Q: What surface of the target does the binder cover?

A: A largely hydrophobic, helical patch and the short tail after it, at the C-terminal end of a DUF7674 domain-containing protein from Chitinophagaceae. Every structure and binding effect described here is a computational prediction, not a measurement.

Q: The target's sequence is: MNQYEVPACIEDELPEIKDELKTVSPVVNVFKTLQCLTGYTRKMIAAHDFKTAKKCFSLAGKIYETGNSVVRNAVENVFVYAFPSMFCRCEETERNRLYALMPMSLYTVYIAQVIKSGI

The starting minibinder is: MSLEELLTKAVLNGDEEAAKEFLKEKQKEMNISEKKLKKYAKLIKLLSAHFSEKVEILKEEDDDEEEIEEKRKEYIKQFAPIIQLVLKAQ

Here is the predicted structure of the unmutated complex.
């Protein structure tokens, strides 16, 4: 999957954010596209819609696992990097469940970021 | 028991004695600060909670004990790279 295919991939799984995708990036920009997905995921977590949050994690995981180097870099630096801000208002049990709902590919990236930042 | 075996038990089995022994041996080997040791302890607790919750989700979604155990073994394989990341952390 290249960076130009990412918006269609997101719209196919999450048609409800189609209008938001249009307003953020009329020209394909994978970083802005993933910022849109990140914002939607944050909204679903804040609303305690963990079923939709799981969909968002699975979608980001698919994009990461099938993406080229540009796409993988964007997922790491936009979506995974935002995990602290996504979970900051969650109770500990909710946070543990959200971490368990994501694909292991994304969790591995997150743990690598945690280790790099300060062990 | 090796550092890898201790860490694996601490994370996958929630073995608190293995976690304590891992931290004790890591402190000796690396001469790490108390602050850094606390960060290792937090990370081990985070990983243990994650694996435990994955298993709980499996049990909630499936009644077939053979399927649950098969998926659990797959998650163990998926945690191996994370175990290596922690072992190699400086």
């Amino acid at each position: 999957m290249n960076q130009y295919e990412v918006p269609a991939c997101i719209e196919d799984e999450l048609p409800e954010i189609k209008d938001e995708l249009k307003t953020v990036s009329p020209v394909v920009n994978v970083f802005k596209t993933l910022q849109c997905l990140t914002g939607y995921t944050r909204k679903m977590i804040a609303a305690h819609d963990f079923k939709t949050a799981k969909k968002c994690f699975s979608l980001a995981g698919k994009i990461y696992e099938t993406g080229n180097s540009v796409v993988r870099n964007a997922v790491e630096n936009v979506f995974v990097y935002a995990f602290p801000s996504m979970f900051c208002r969650c109770e500990e049990t909710e946070r543990n469940r959200l971490y368990a709902l994501m694909p292991m590919s994304l969790y591995t990236v997150y743990i690598a970021q945690v280790i790099k930042s300060g062990i | 028991m090796s550092l890898e075996e201790l860490l694996t038990k601490a994370v996958l089995n929630g073995d608190e004695e293995a976690a304590k022994e891992f931290l004790k041996e890591k402190q000796k080997e690396m001469n790490i600060s108390e602050k850094k040791l606390k960060k290792y302890a937090k990370l081990i607790k985070l990983l243990s909670a994650h694996f435990s919750e994955k298993v709980e989700i499996l049990k909630e979604e499936d009644d077939d004990e053979e399927e649950i155990e098969e998926k659990r073994k797959e998650y163990i394989k998926q945690f191996a790279p994370i175990i290596q990341l922690v072992l190699k952390a400086q």

How do they meet?

A: The binder's third and fourth helices lie against target residues N96 to I119. Residues numbered 90 or below here are the binder's, and higher ones the target's. Each round is compared with the template, the best design so far.

Q: The first round makes L47Y, E53V and F79W. L47 touches Y107 and I111, E53 touches A100 and salt-bridges R97, and F79 rests on M104. Is the variant predicted to bind more weakly or more strongly?

A: Much more weakly, most likely. W79 adds Y107, but Y47 loses it, V53 cannot form the salt bridge, and H50 and K54 lose hydrogen bonds. Tyrosine may crowd its site, though no change is isolated.

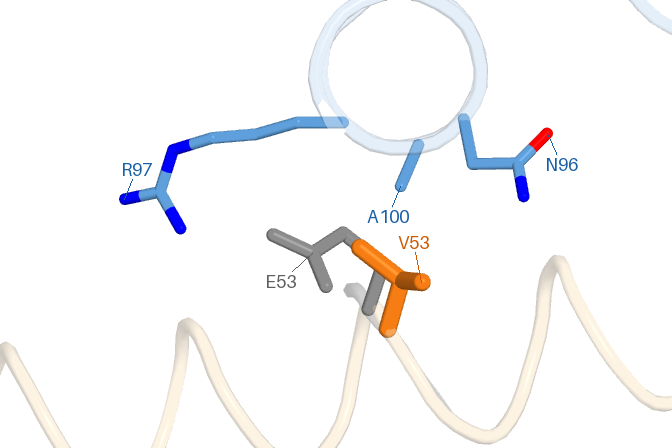
E53V beside target N96, R97 and A100, with the old side chain gray, the new one orange and target residues blue. Here and below, any dashes link polar atoms that lie close in one sampled model; the text follows the consensus of the predictions, so the two can differ.

Q: Y40 lies against I119. Is Y40E expected to enhance affinity or reduce it?

A: Neither is expected. E40 finds no lasting partner, and K36 also leaves I119, so these contacts with the tail seem dispensable.

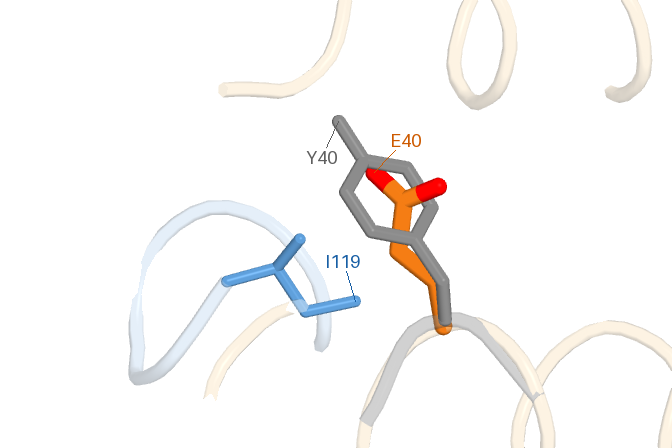
Y40E near target I119.

Q: L43 touches I111 and I115, L47 touches Y107 and I111, and H50 meets Y99, A100 and Y107, hydrogen-bonding the last. Do L43I, L47F and H50Y make a stronger or weaker candidate?

A: Neither; predicted binding is equivalent. I43 loses I111, F47 keeps both partners, and Y50 hydrogen-bonds the backbone of M102 and M104. Gains and losses may cancel.

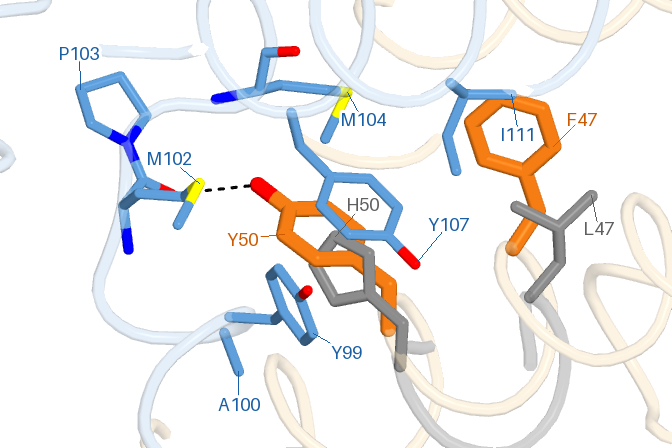
H50Y and L47F with target Y99, A100, M102, M104, Y107 and I111.

Q: E53 pairs with R97. With E53R, would predicted binding be weaker or stronger?

A: Weaker, by prediction. R53 brings a positive charge close to R97, and E60 loses its own salt bridge to that arginine. Repulsion is the likely cause.

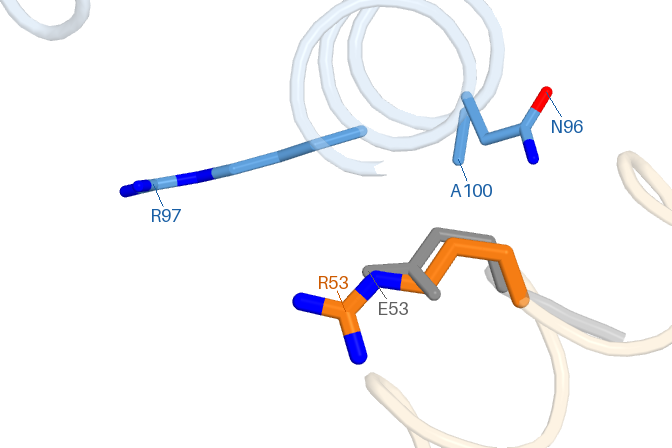
E53R with target N96, R97 and A100.

Q: Next come L47W, K54L and I57H. L47 meets Y107 and I111, K54 touches M104 and hydrogen-bonds A100's backbone, and I57 touches R97, A100 and L101. Are they expected to be affinity-enhancing or affinity-reducing?

A: Expected to be strongly reducing. W47 loses I111, L54 only grazes A100, and H57 retains just L101. Leucine cannot replace lysine's hydrogen bond, and thinner packing at all three sites probably contributes.

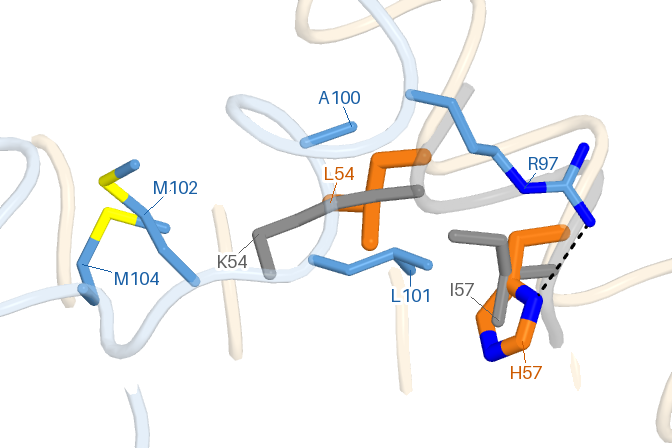
I57H and K54L with target R97, A100, L101 and M104.

Q: Y40 touches I119, L46 touches Y99, and E60 salt-bridges R97. Do Y40D, L46E and E60S make a stronger or weaker candidate?

A: Stronger, the prediction suggests, and all three enter the template. D40 and S60 hold no steady contact and E46 just brushes Y107, but K39 gains hydrogen bonds to the backbone of V114 and I115. That grip on the helix end may help; the changed residues' own contacts don't explain the gain.

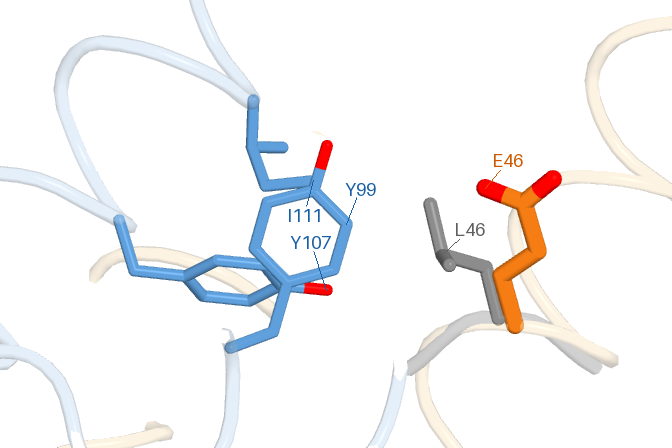
L46E with target Y99, Y107 and I111.

Q: H50 sits against Y99, A100 and Y107. Would H50F be predicted to bind more weakly or more strongly?

A: Probably neither; roughly equal. F50 keeps those partners and adds M104, while K54 loses M104 and E53 its salt bridge. Either ring seems to fit.

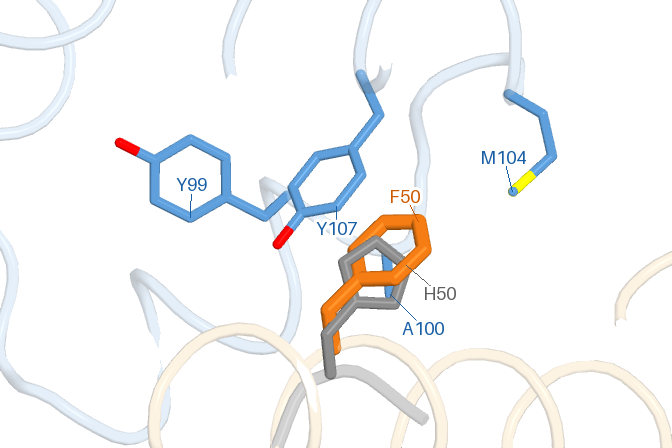
H50F with target Y99, A100, M104 and Y107.

Q: K35 skims G118, E46 skims Y107, and L47 contacts Y107 and I111. Are K35L, E46L and L47E expected to enhance or reduce affinity?

A: Expected to reduce it sharply, with no reliable pose to inspect. E46L merely restores the starting residue. L47E is the main suspect, since burying a charge against a hydrophobic surface is costly.

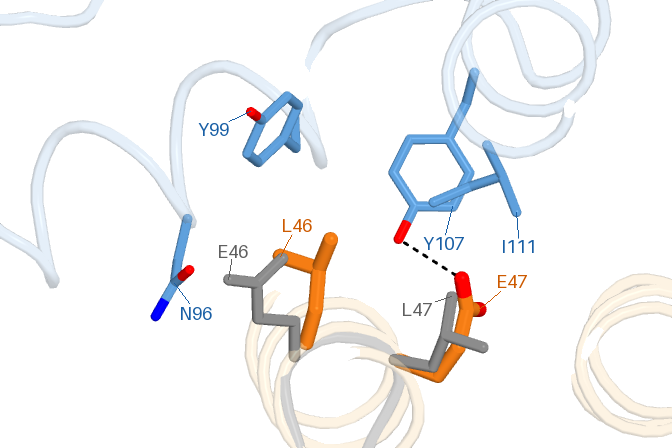
L47E and E46L with target Y99, Y107 and I111.

Q: Now L47I alone, replacing that leucine against Y107 and I111. A stronger or weaker candidate?

A: Stronger, as modelled, and L47I joins the template. I47 touches only I111, while H50 gains a hydrogen bond to Y99's backbone and A89 reaches I115. The branched side chain may let the helices seat better, even though E53's salt bridge disappears and I57 leaves R97 and L101.

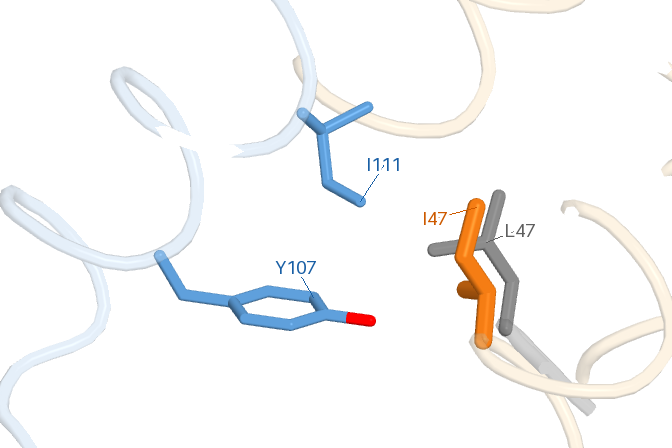
L47I with target Y107 and I111.

Q: L43 touches I115, E53 lies along N96, R97 and A100, and I57 grazes A100. With L43A, E53V and I57M, would computed binding be weaker or stronger?

A: Far weaker, most likely, and the binder's placement becomes uncertain. Alanine may leave a gap at I115, and valine removes a favorable charge near R97, but their effects cannot be separated from I57M's.

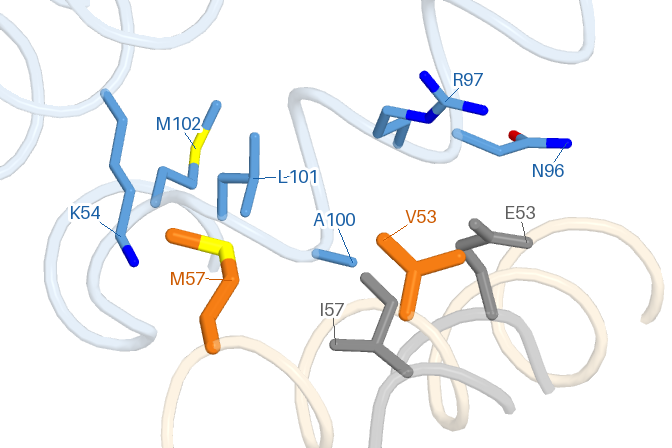
E53V and I57M laid onto the template's pose, near target N96, R97, A100 and L101.

Q: H50 hydrogen-bonds Y99's backbone and also touches A100 and Y107; S60 and K73 have no steady partners. Are H50F, S60E and K73Q expected to be enhancing or reducing?

A: Expected to be neither. F50 trades the hydrogen bond for contact with M104, Q73 stays free, and both E60 and E53 salt-bridge R97. Those bridges may be too exposed to water to add much.

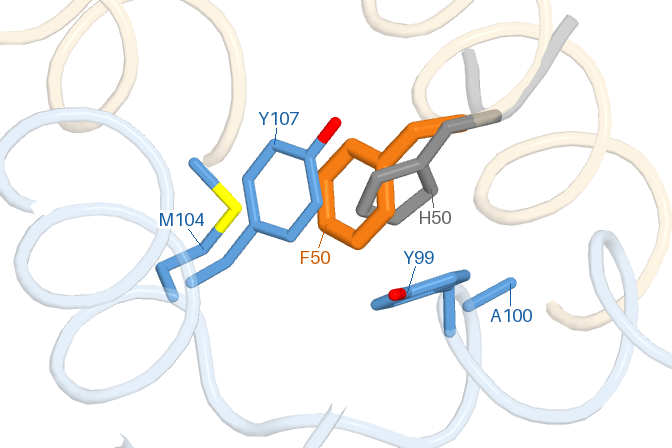
H50F against target Y99, A100, M104 and Y107.

Q: F79 rests on M104. Is F79T a stronger or weaker candidate?

A: Neither; it is predicted to be equivalent. T79 hardly reaches M104, so the large ring seems unnecessary, perhaps because K54 and Q78 also cover that methionine.

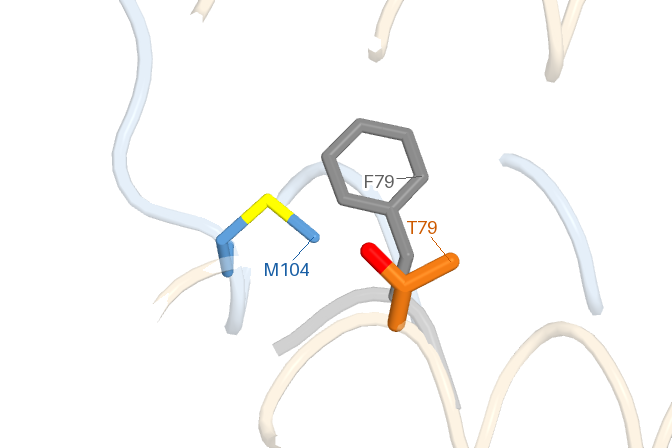
F79T beside target M104.

Q: D40 has no lasting target contact. With D40W, would modelled binding be weaker or stronger?

A: Probably about the same. W40 and L43 reach I119, but K39 lets go of V114. Covering the presumably mobile tail seems to bring no net benefit.

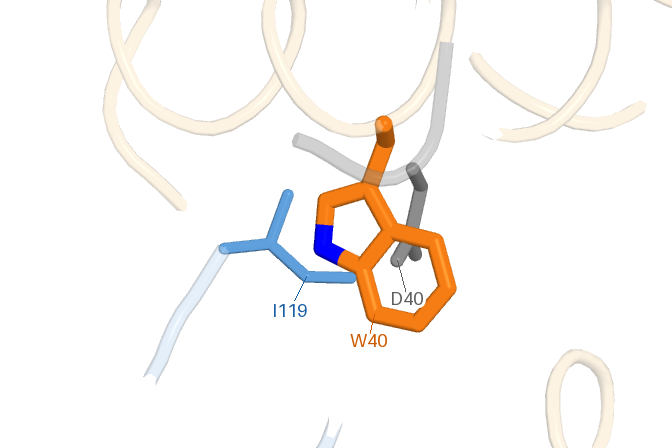
D40W beside target I119.

Q: A49 grazes N96, H50 meets Y99, A100 and Y107, and Q78 touches M104. Are A49V, H50F and Q78E expected to enhance or reduce affinity?

A: Neither is expected. V49 settles against N96, F50 adds M104 but loses the backbone hydrogen bond, and E78 keeps M104. E53 leaves R97 and A100, possibly offsetting the added packing.

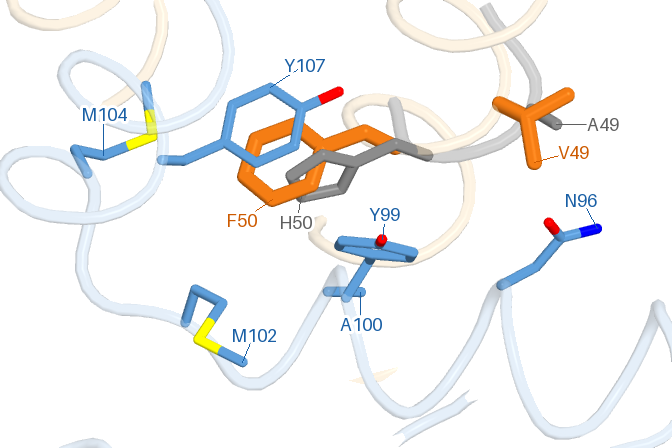
H50F and A49V with target N96, Y99, A100, M104 and Y107.

Q: What of Q78E alone, at that contact with M104? A stronger or weaker candidate?

A: Equivalent, by prediction. E78 stays on M104, and I82 joins it. Glutamate has nearly glutamine's shape, and its charge can probably remain in water.

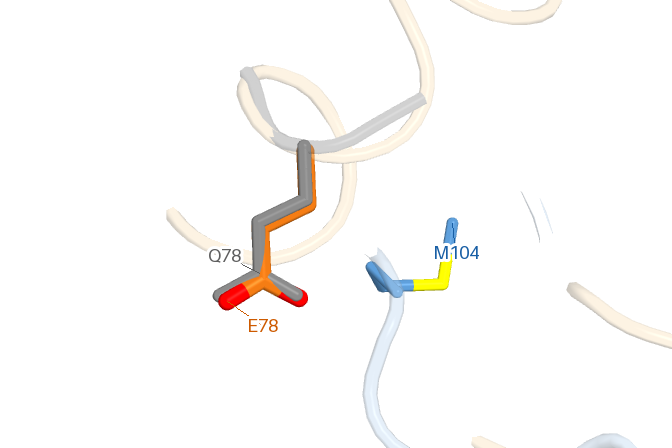
Q78E beside target M104.

Q: L43 and A89 touch I115, and I47 touches I111. With L43Y, I47Y and A89W, would predicted binding be weaker or stronger?

A: Much weaker, most likely, with no dependable pose. Three larger aromatic side chains plausibly overfill the space around these isoleucines, though none is tested alone.

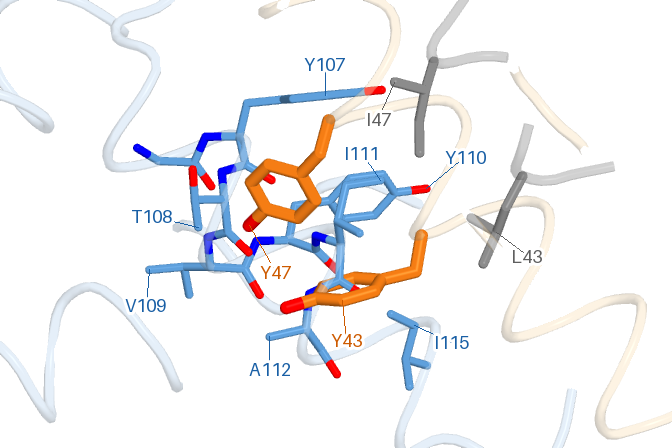
L43Y and I47Y laid onto the template's pose, near target Y107, I111 and I115.

Q: K39 hydrogen-bonds the backbone of V114, I115 and S117, K54 touches A100 and M104, and L85 touches A112. Are K39Y, K54I and L85H expected to be enhancing or reducing?

A: Expected to be heavily reducing, and no clear binding arrangement emerges. Tyrosine probably cannot cap the helix end as lysine does, isoleucine lacks lysine's reach, and histidine adds polarity at a hydrophobic contact. Any of these could matter.

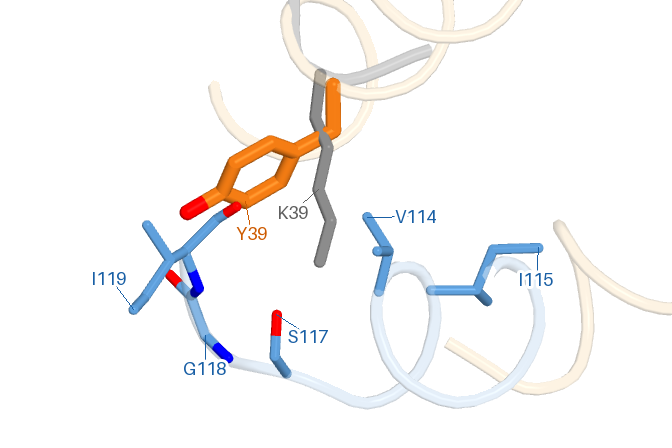
K39Y laid onto the template's pose, near target V114, I115, S117 and I119.

Q: Which design is best overall?

A: The one carrying Y40D, L46E, L47I and E60S. It is predicted to bind far better than the start, with a confidently modelled interface.

Its sequence is: MSLEELLTKAVLNGDEEAAKEFLKEKQKEMNISEKKLKKDAKLIKEISAHFSEKVEILKSEDDDEEEIEEKRKEYIKQFAPIIQLVLKAQ

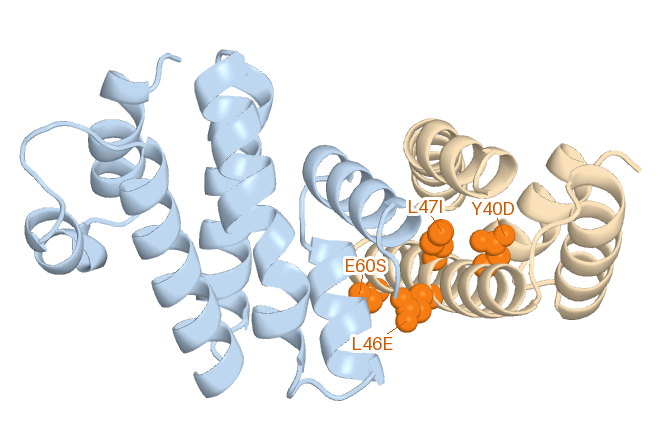
The final complex, with the target pale blue, the binder pale orange and the side chains that differ from the start as orange spheres.

Q: What does this target want from a binder?

A: The predictions favor moderately sized aliphatic side chains along its hydrophobic helix: L43 on I115, I47 on I111, I82 on Y107, T108 and I111, and L85 on A112. Isoleucine at 47 is the clearest single gain. Position 50 accepts histidine or phenylalanine against Y99, A100 and Y107. Around this core sit K39, bonding to the backbone at the helix end, K54 along A100 and M104, and E53 beside R97, where a salt bridge appears optional. Position 40 tolerates every substitution tried, 78 accepts glutamate, and 79 accepts threonine.

The predictions argue against a positive charge at 53. Less certainly, since these come in combinations, they disfavor tyrosine, tryptophan or glutamate at 47, alanine or tyrosine at 43, valine at 53, and replacing K39 or K54 with a hydrophobic residue.